The starting design was a 76-residue minibinder of three helices, all of which lay against a probable phosphoglycerate mutase from Pseudonocardiales.

Target sequence: MRLLLVRHGETASNTERRLDTAMPGPPLTELGHKQARELADALAGEPISAVYASTGLRAQQTAAPTAERFGLPVQVLEGVHEIQVGSLEGRNDTEAYRTYLETVVQWAEGALHVPFPGGGETGQQVLDRFLAAIESIHRPGSTAVVVTHGGAGRMGALALASNVPVELAENLLPNTAVVALEHDGDTWACRSWAGVEITG

Starting binder sequence: MEEEEEEEVTKLLAAFLLALIYFMQAISLGLNGREEEFEEVLEKAKESLKKFFEAFDNASEETTEVILELIQEVFF

Co-folded model of the target and the binder:
């Protein structure tokens, strides 16, 4: 299976720096819609057989031009939605961002069960739902697009594939960036990260 | 004045990118059960984050705005 993980296009929350993780969330901006159309052009050469998007409106709108180009429906996939940040939701202040970063640090330290405050998710909950969602759509020999989010998508991609070089951490995942993964029948491997090819 | 802010932004951005690099390594190593590599990278990530938060706490409002925009691009 070839899996094309895509970060959704720009929304007003992105331009306002808000921690917007709720679903369905805001729509794309005019630039976000342009990014989604450019994504469809960039993917036109892929043998895409299915198009999925998270429960986020922004993800579904990002998927729509690609789905239309291939004559496919946008299928809503449960479990690939953004990390739920609890009481940080909608905030854009420095303390909210500090708490966000400190929480993900604790996950990296092995404390995957530490939740975001105010009923937010743990790192383990995010991984479990994301990996289960990807498994539910696994079909050998197929190529699928899954439009997801920056936080959850990054964690999911890194959990699936262990071959991503550190140097690619310098390549940000901008809106509509694509991570290409392949399953060889045994394991997942990353083939490209934001347009940068990976050999091996 | 703008030159001082550009240097401040550059230092803060460098600290943030380095912390991000080490976090991505630590997440991957931990999820794949590579404990010795995980611990080494985790210490580098912690050190880089400490430097980032020290710089972030002292950043100007304009510098803070630029850094929050970068975090948005990475995580949301």

The first helix presented mostly hydrophobic side chains to the target, including V105, A108, L158 and V166. The second ran along the target helix spanning T94 to E109, forming salt bridges with R98 and E109. The third delivered the binder's C-terminus to target R7, H8 and G151. Every structure and binding outcome here was computed from a model, not measured.

In the first step, predicted affinity after I71V was unchanged. The smaller side chain, in the third helix, kept its contact with target Y97 and added L101, but some packing was lost elsewhere. The starting design remained the parent sequence.

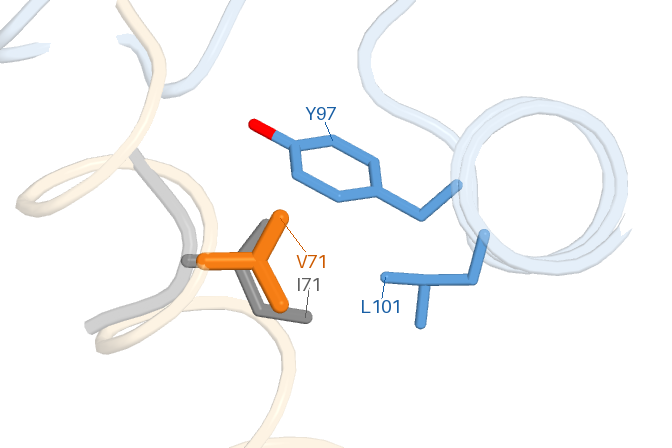
I71V beside target Y97 and L101, with the old side chain gray, the new one orange and target residues blue. Here and below, any dashes link polar atoms that lie close in one sampled model; the description keeps to bonds found in a majority of the models.

With M24F, E69Y and L70I together, modelled binding stayed put. The phenylalanine, in the first helix, traded target R154 for M155 while retaining L158. The tyrosine only grazed target R17, and position 70 remained peripheral. The pose shifted, exchanging some contacts for others, and the mutations were not kept.

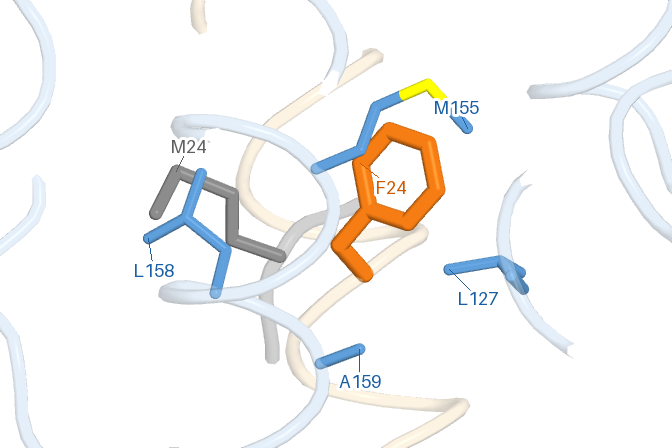
M24F with target L127, M155, L158 and A159, the old binder overlaid on the new pose.

N32Q seemed not to matter for predicted binding. The longer amide, at the end of the first helix, hydrogen-bonded to target S162, against which the asparagine had simply rested. However, the binder moved and lost contacts along that helix, perhaps offsetting the new bond. The parent sequence stood.

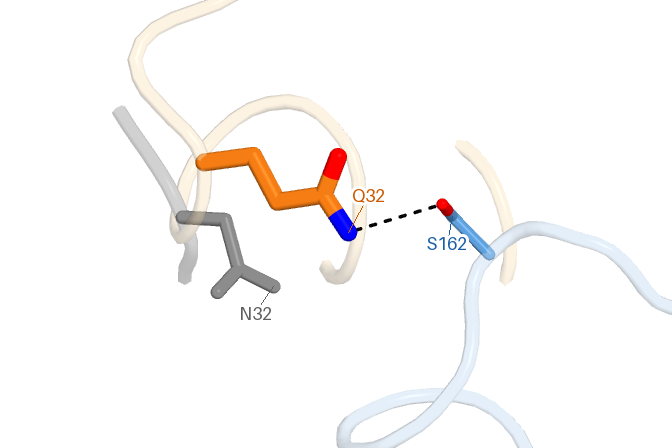
N32Q near target S162, with the old binder superimposed on the new pose.

When it came to F53N and I71M, computed binding stayed where it was. The second helix lost an aromatic ring that had lain against target R98 and E102, while the methionine touched target Y97 as isoleucine had. The ring therefore appeared dispensable in this setting, though neither mutation was adopted.

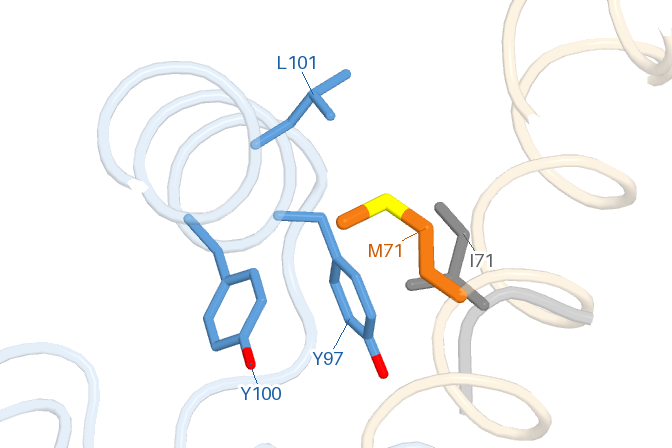
I71M alongside target Y97, Y100 and L101.

Predicted affinity after L31Q, K46Q and E65A was also unchanged. The binder gave up leucine packing on target L127 and A159, together with salt bridges to target E109 and R17. Exposed salt bridges often contribute little because water competes for the charges, which may partly explain the tolerance. The parent sequence was retained.

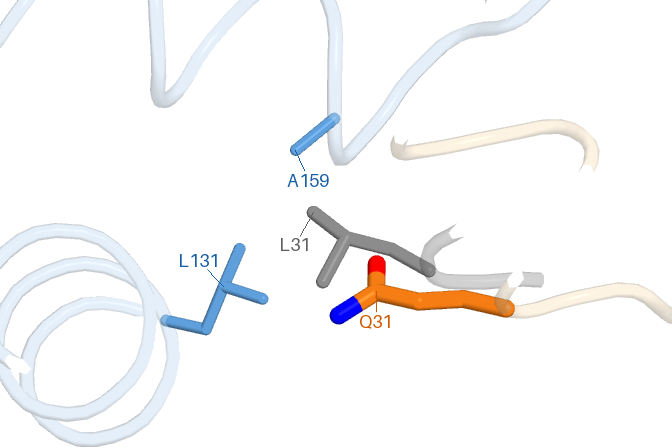
L31Q with target L131 and A159, the old binder laid over the new pose.

Under F38L, T64N and E73Q, expected binding held level, and the set was dropped. Positions 38 and 64 lost only marginal contacts. Position 73 bonded to target R7 through its backbone, an interaction that glutamine could supply just as glutamate had.

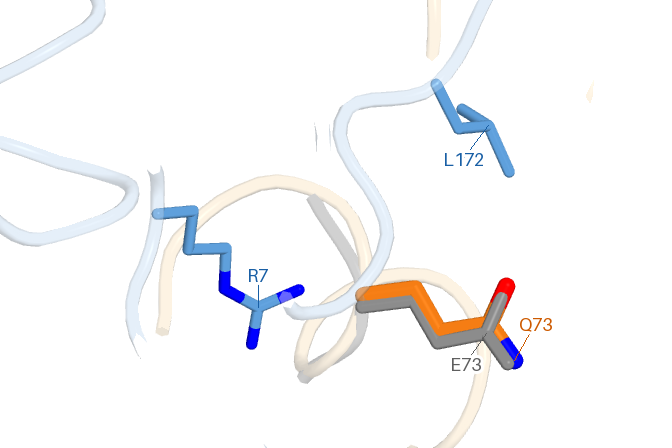
E73Q next to target R7 and L172.

Q25R, I27V and L31W, all in the first helix, seemed to make no difference to modelled binding and were left behind. Arginine still lay against target V166, and valine against A108. Tryptophan extended the contacts of position 31 to target L131, so there was apparently room for a large ring, but the set brought no net benefit.

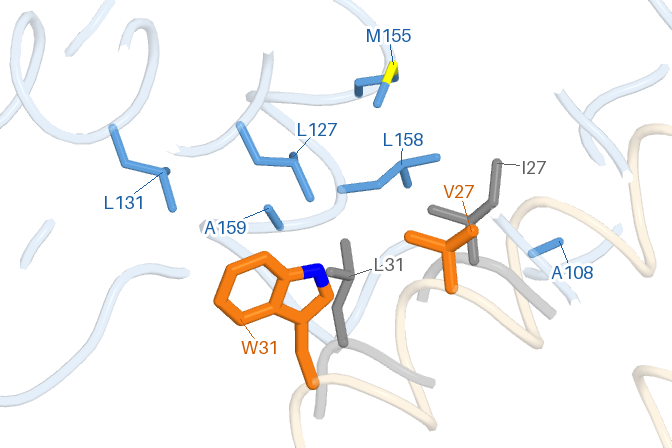
L31W and I27V among target A108, L127, L131, M155, L158 and A159.

As for F23I, L68I and Q72L, predicted binding stayed where it was. Position 23 kept target V105 and A108, while position 68 let go of R17. Leucine at 72 replaced hydrogen bonds to target N14, R18 and Y97 with packing on R17 and Y97. Burying polar groups costs solvation energy, so those bonds may have been worth less than they looked. The parent sequence was unchanged.

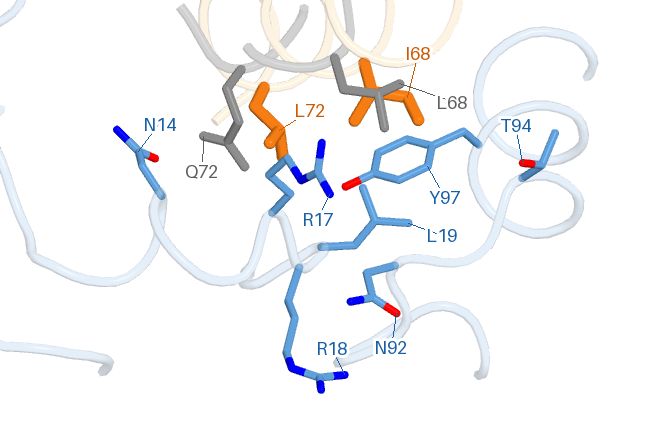
Q72L and L68I with target N14, R17, R18, L19, N92, T94 and Y97.

Predicted affinity after F23Y, E43K and L68H was improved. Tyrosine preserved the contacts with target V105 and A108, and position 43 stayed clear of the target. The clearest change was in the third helix, where leucine had rested on target R17 and Y97. Histidine hydrogen-bonded to the backbone of target N92 and packed against D93, T94 and Y97. A polar ring plausibly suited this partly polar surface, although its effect was not isolated. All three mutations entered the parent sequence.

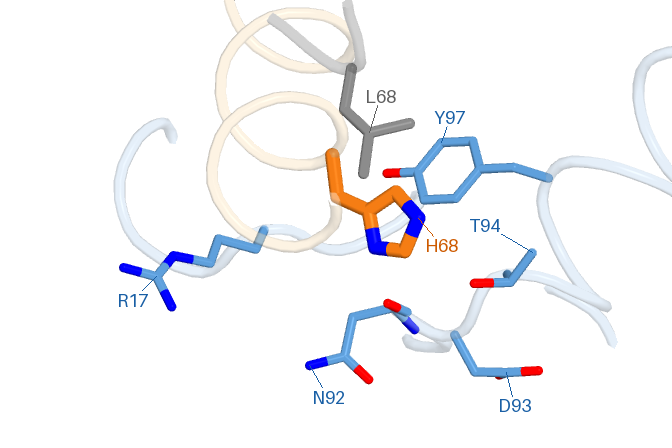
L68H amid target R17, N92, D93, T94 and Y97.

With F16M and L31S, computed binding went down, and both were rejected. Methionine barely reached target L101, on which the phenylalanine had packed, and serine lost the light contacts of L31. Since position 31 had tolerated glutamine, the missing ring was a reasonable suspect, but this pair could not settle the question.

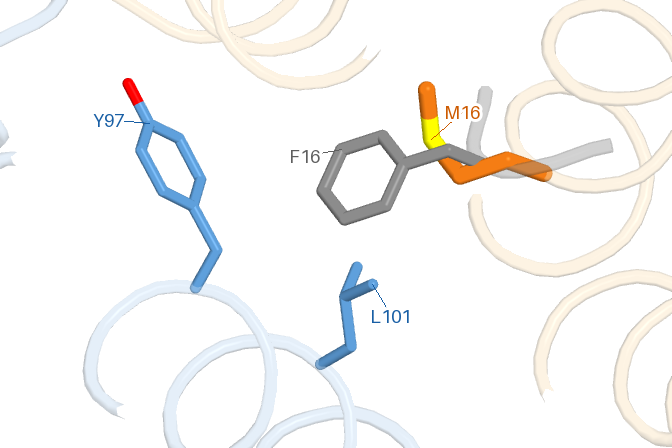
F16M near target Y97 and L101.

R34W seemed to hurt predicted binding and was discarded. From the loop following the first helix, the arginine had hydrogen-bonded to the backbone of target S162 and V164. Tryptophan made no lasting contact. The likely lesson was that these backbone groups favored a long, flexible hydrogen-bond donor over aromatic bulk.

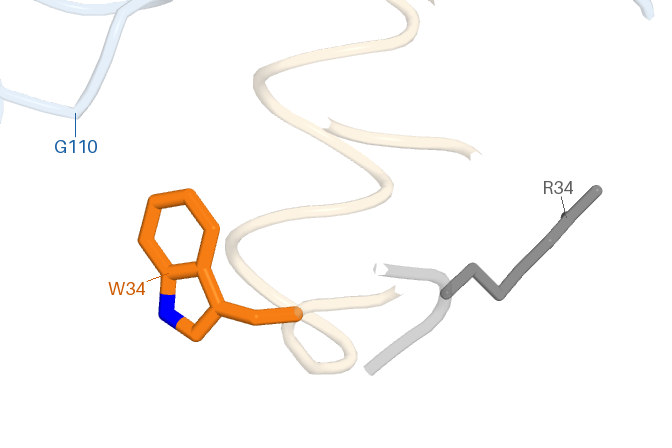
R34W and target G110, with the old binder overlaid on the new pose.

When it came to A19L and I71V, modelled binding got better. In the first helix, alanine had only brushed target L101, whereas leucine packed on V105. Valine at 71 added target Y100 and L101 to its contact with Y97. I71V alone had been neutral, which pointed toward the leucine, but the background had changed since that step. Both were carried forward.

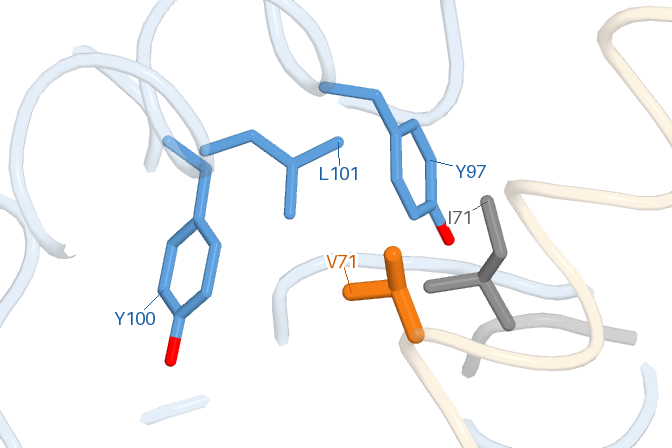
I71V against target Y97, Y100 and L101.

Expected affinity after L20Y, S28I and V74I was improved. Two first-helix positions that had hardly engaged the target now did so: tyrosine hydrogen-bonded to target R154 and lay against E170, while isoleucine met the hydrophobic L158, V166 and A169. Position 74 kept target L172 and added a backbone hydrogen bond to R154. The credit could not be divided, and all three joined the parent sequence.

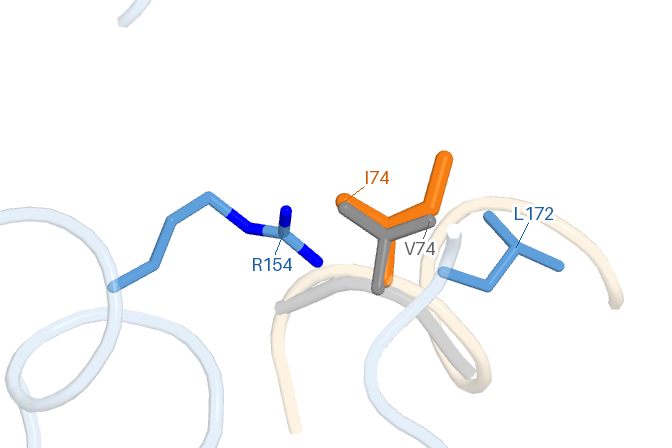
V74I with target R154 and L172.

With G30L, predicted binding went up, and the mutation was kept. Glycine, late in the first helix, had made no steady contact, whereas leucine reached G110 and L112 in a target loop. This single change suggested that nonpolar surface had been left uncovered there. Leucine also favors a helix more than glycine does, which may have contributed.

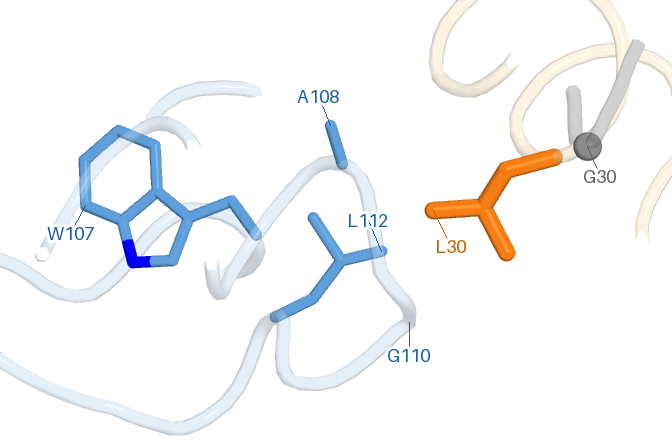
G30L beside target W107, A108, G110 and L112.

A45L seemed to help computed binding and was likewise adopted. Alanine in the second helix had fallen short of the target, but leucine packed on V105, A108 and E109. Binder L19 lost its contact with target V105, yet the balance was favorable, probably because the new side chain filled a gap along the target helix.

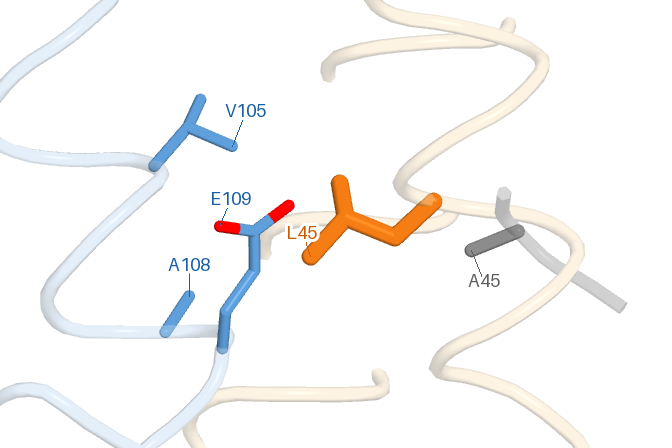
A45L facing target V105, A108 and E109.

As for A26M, F53D and F76N, predicted binding got far worse, and the set was rejected. No reliable pose emerged, so only the old contacts offered clues. Methionine may have been crowded where alanine touched target A108, and aspartate placed a negative charge near target E102, at a position that had tolerated neutral asparagine. Removing F76 took away the ring that packed on target L19, T21 and Y100. Any of these could have been responsible.

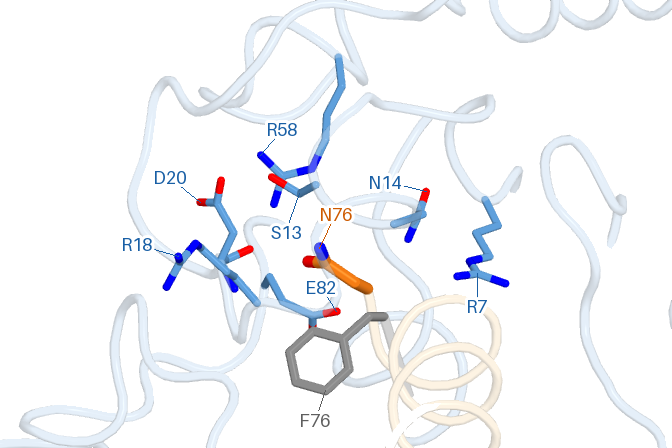
F76N with target R7, S13, N14, R18, D20, R58 and E82.

The best design was therefore the parent sequence established by A45L, carrying A19L, L20Y, F23Y, S28I, G30L, E43K, A45L, L68H, I71V and V74I. It was predicted to bind far better than the starting design, with a confidently modelled interface.

Final binder sequence: MEEEEEEEVTKLLAAFLLLYIYYMQAIILLLNGREEEFEEVLKKLKESLKKFFEAFDNASEETTEVIHELVQEIFF

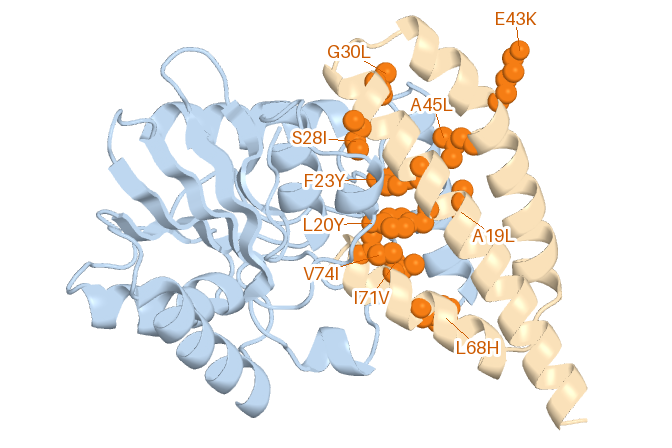
The final complex, with the target pale blue, the binder pale orange and side chains that differ from the start shown as orange spheres.

Overall, the predictions favored hydrophobic side chains long enough to reach unoccupied target surface. The firmest evidence was for leucine at binder positions 30 and 45, covering the target from V105 to L112. Mutations made in groups supported isoleucine at 28 against target L158 and V166, and polar rings at 20 and 68, near target R154 and T94 respectively. At the binder's C-terminus, backbone hydrogen bonds to target R7, H8 and G151 persisted, with F75 and F76 packed on target Y100.

The predictions also favored keeping arginine over tryptophan at 34 and, less certainly, retaining F16, a small residue at 26 and aromatic F76 while avoiding an acid at 53. Exchanges among existing contacts, even those that removed salt bridges, often left modelled binding unchanged. The gains came chiefly in steps where a poorly engaged position began to touch the target.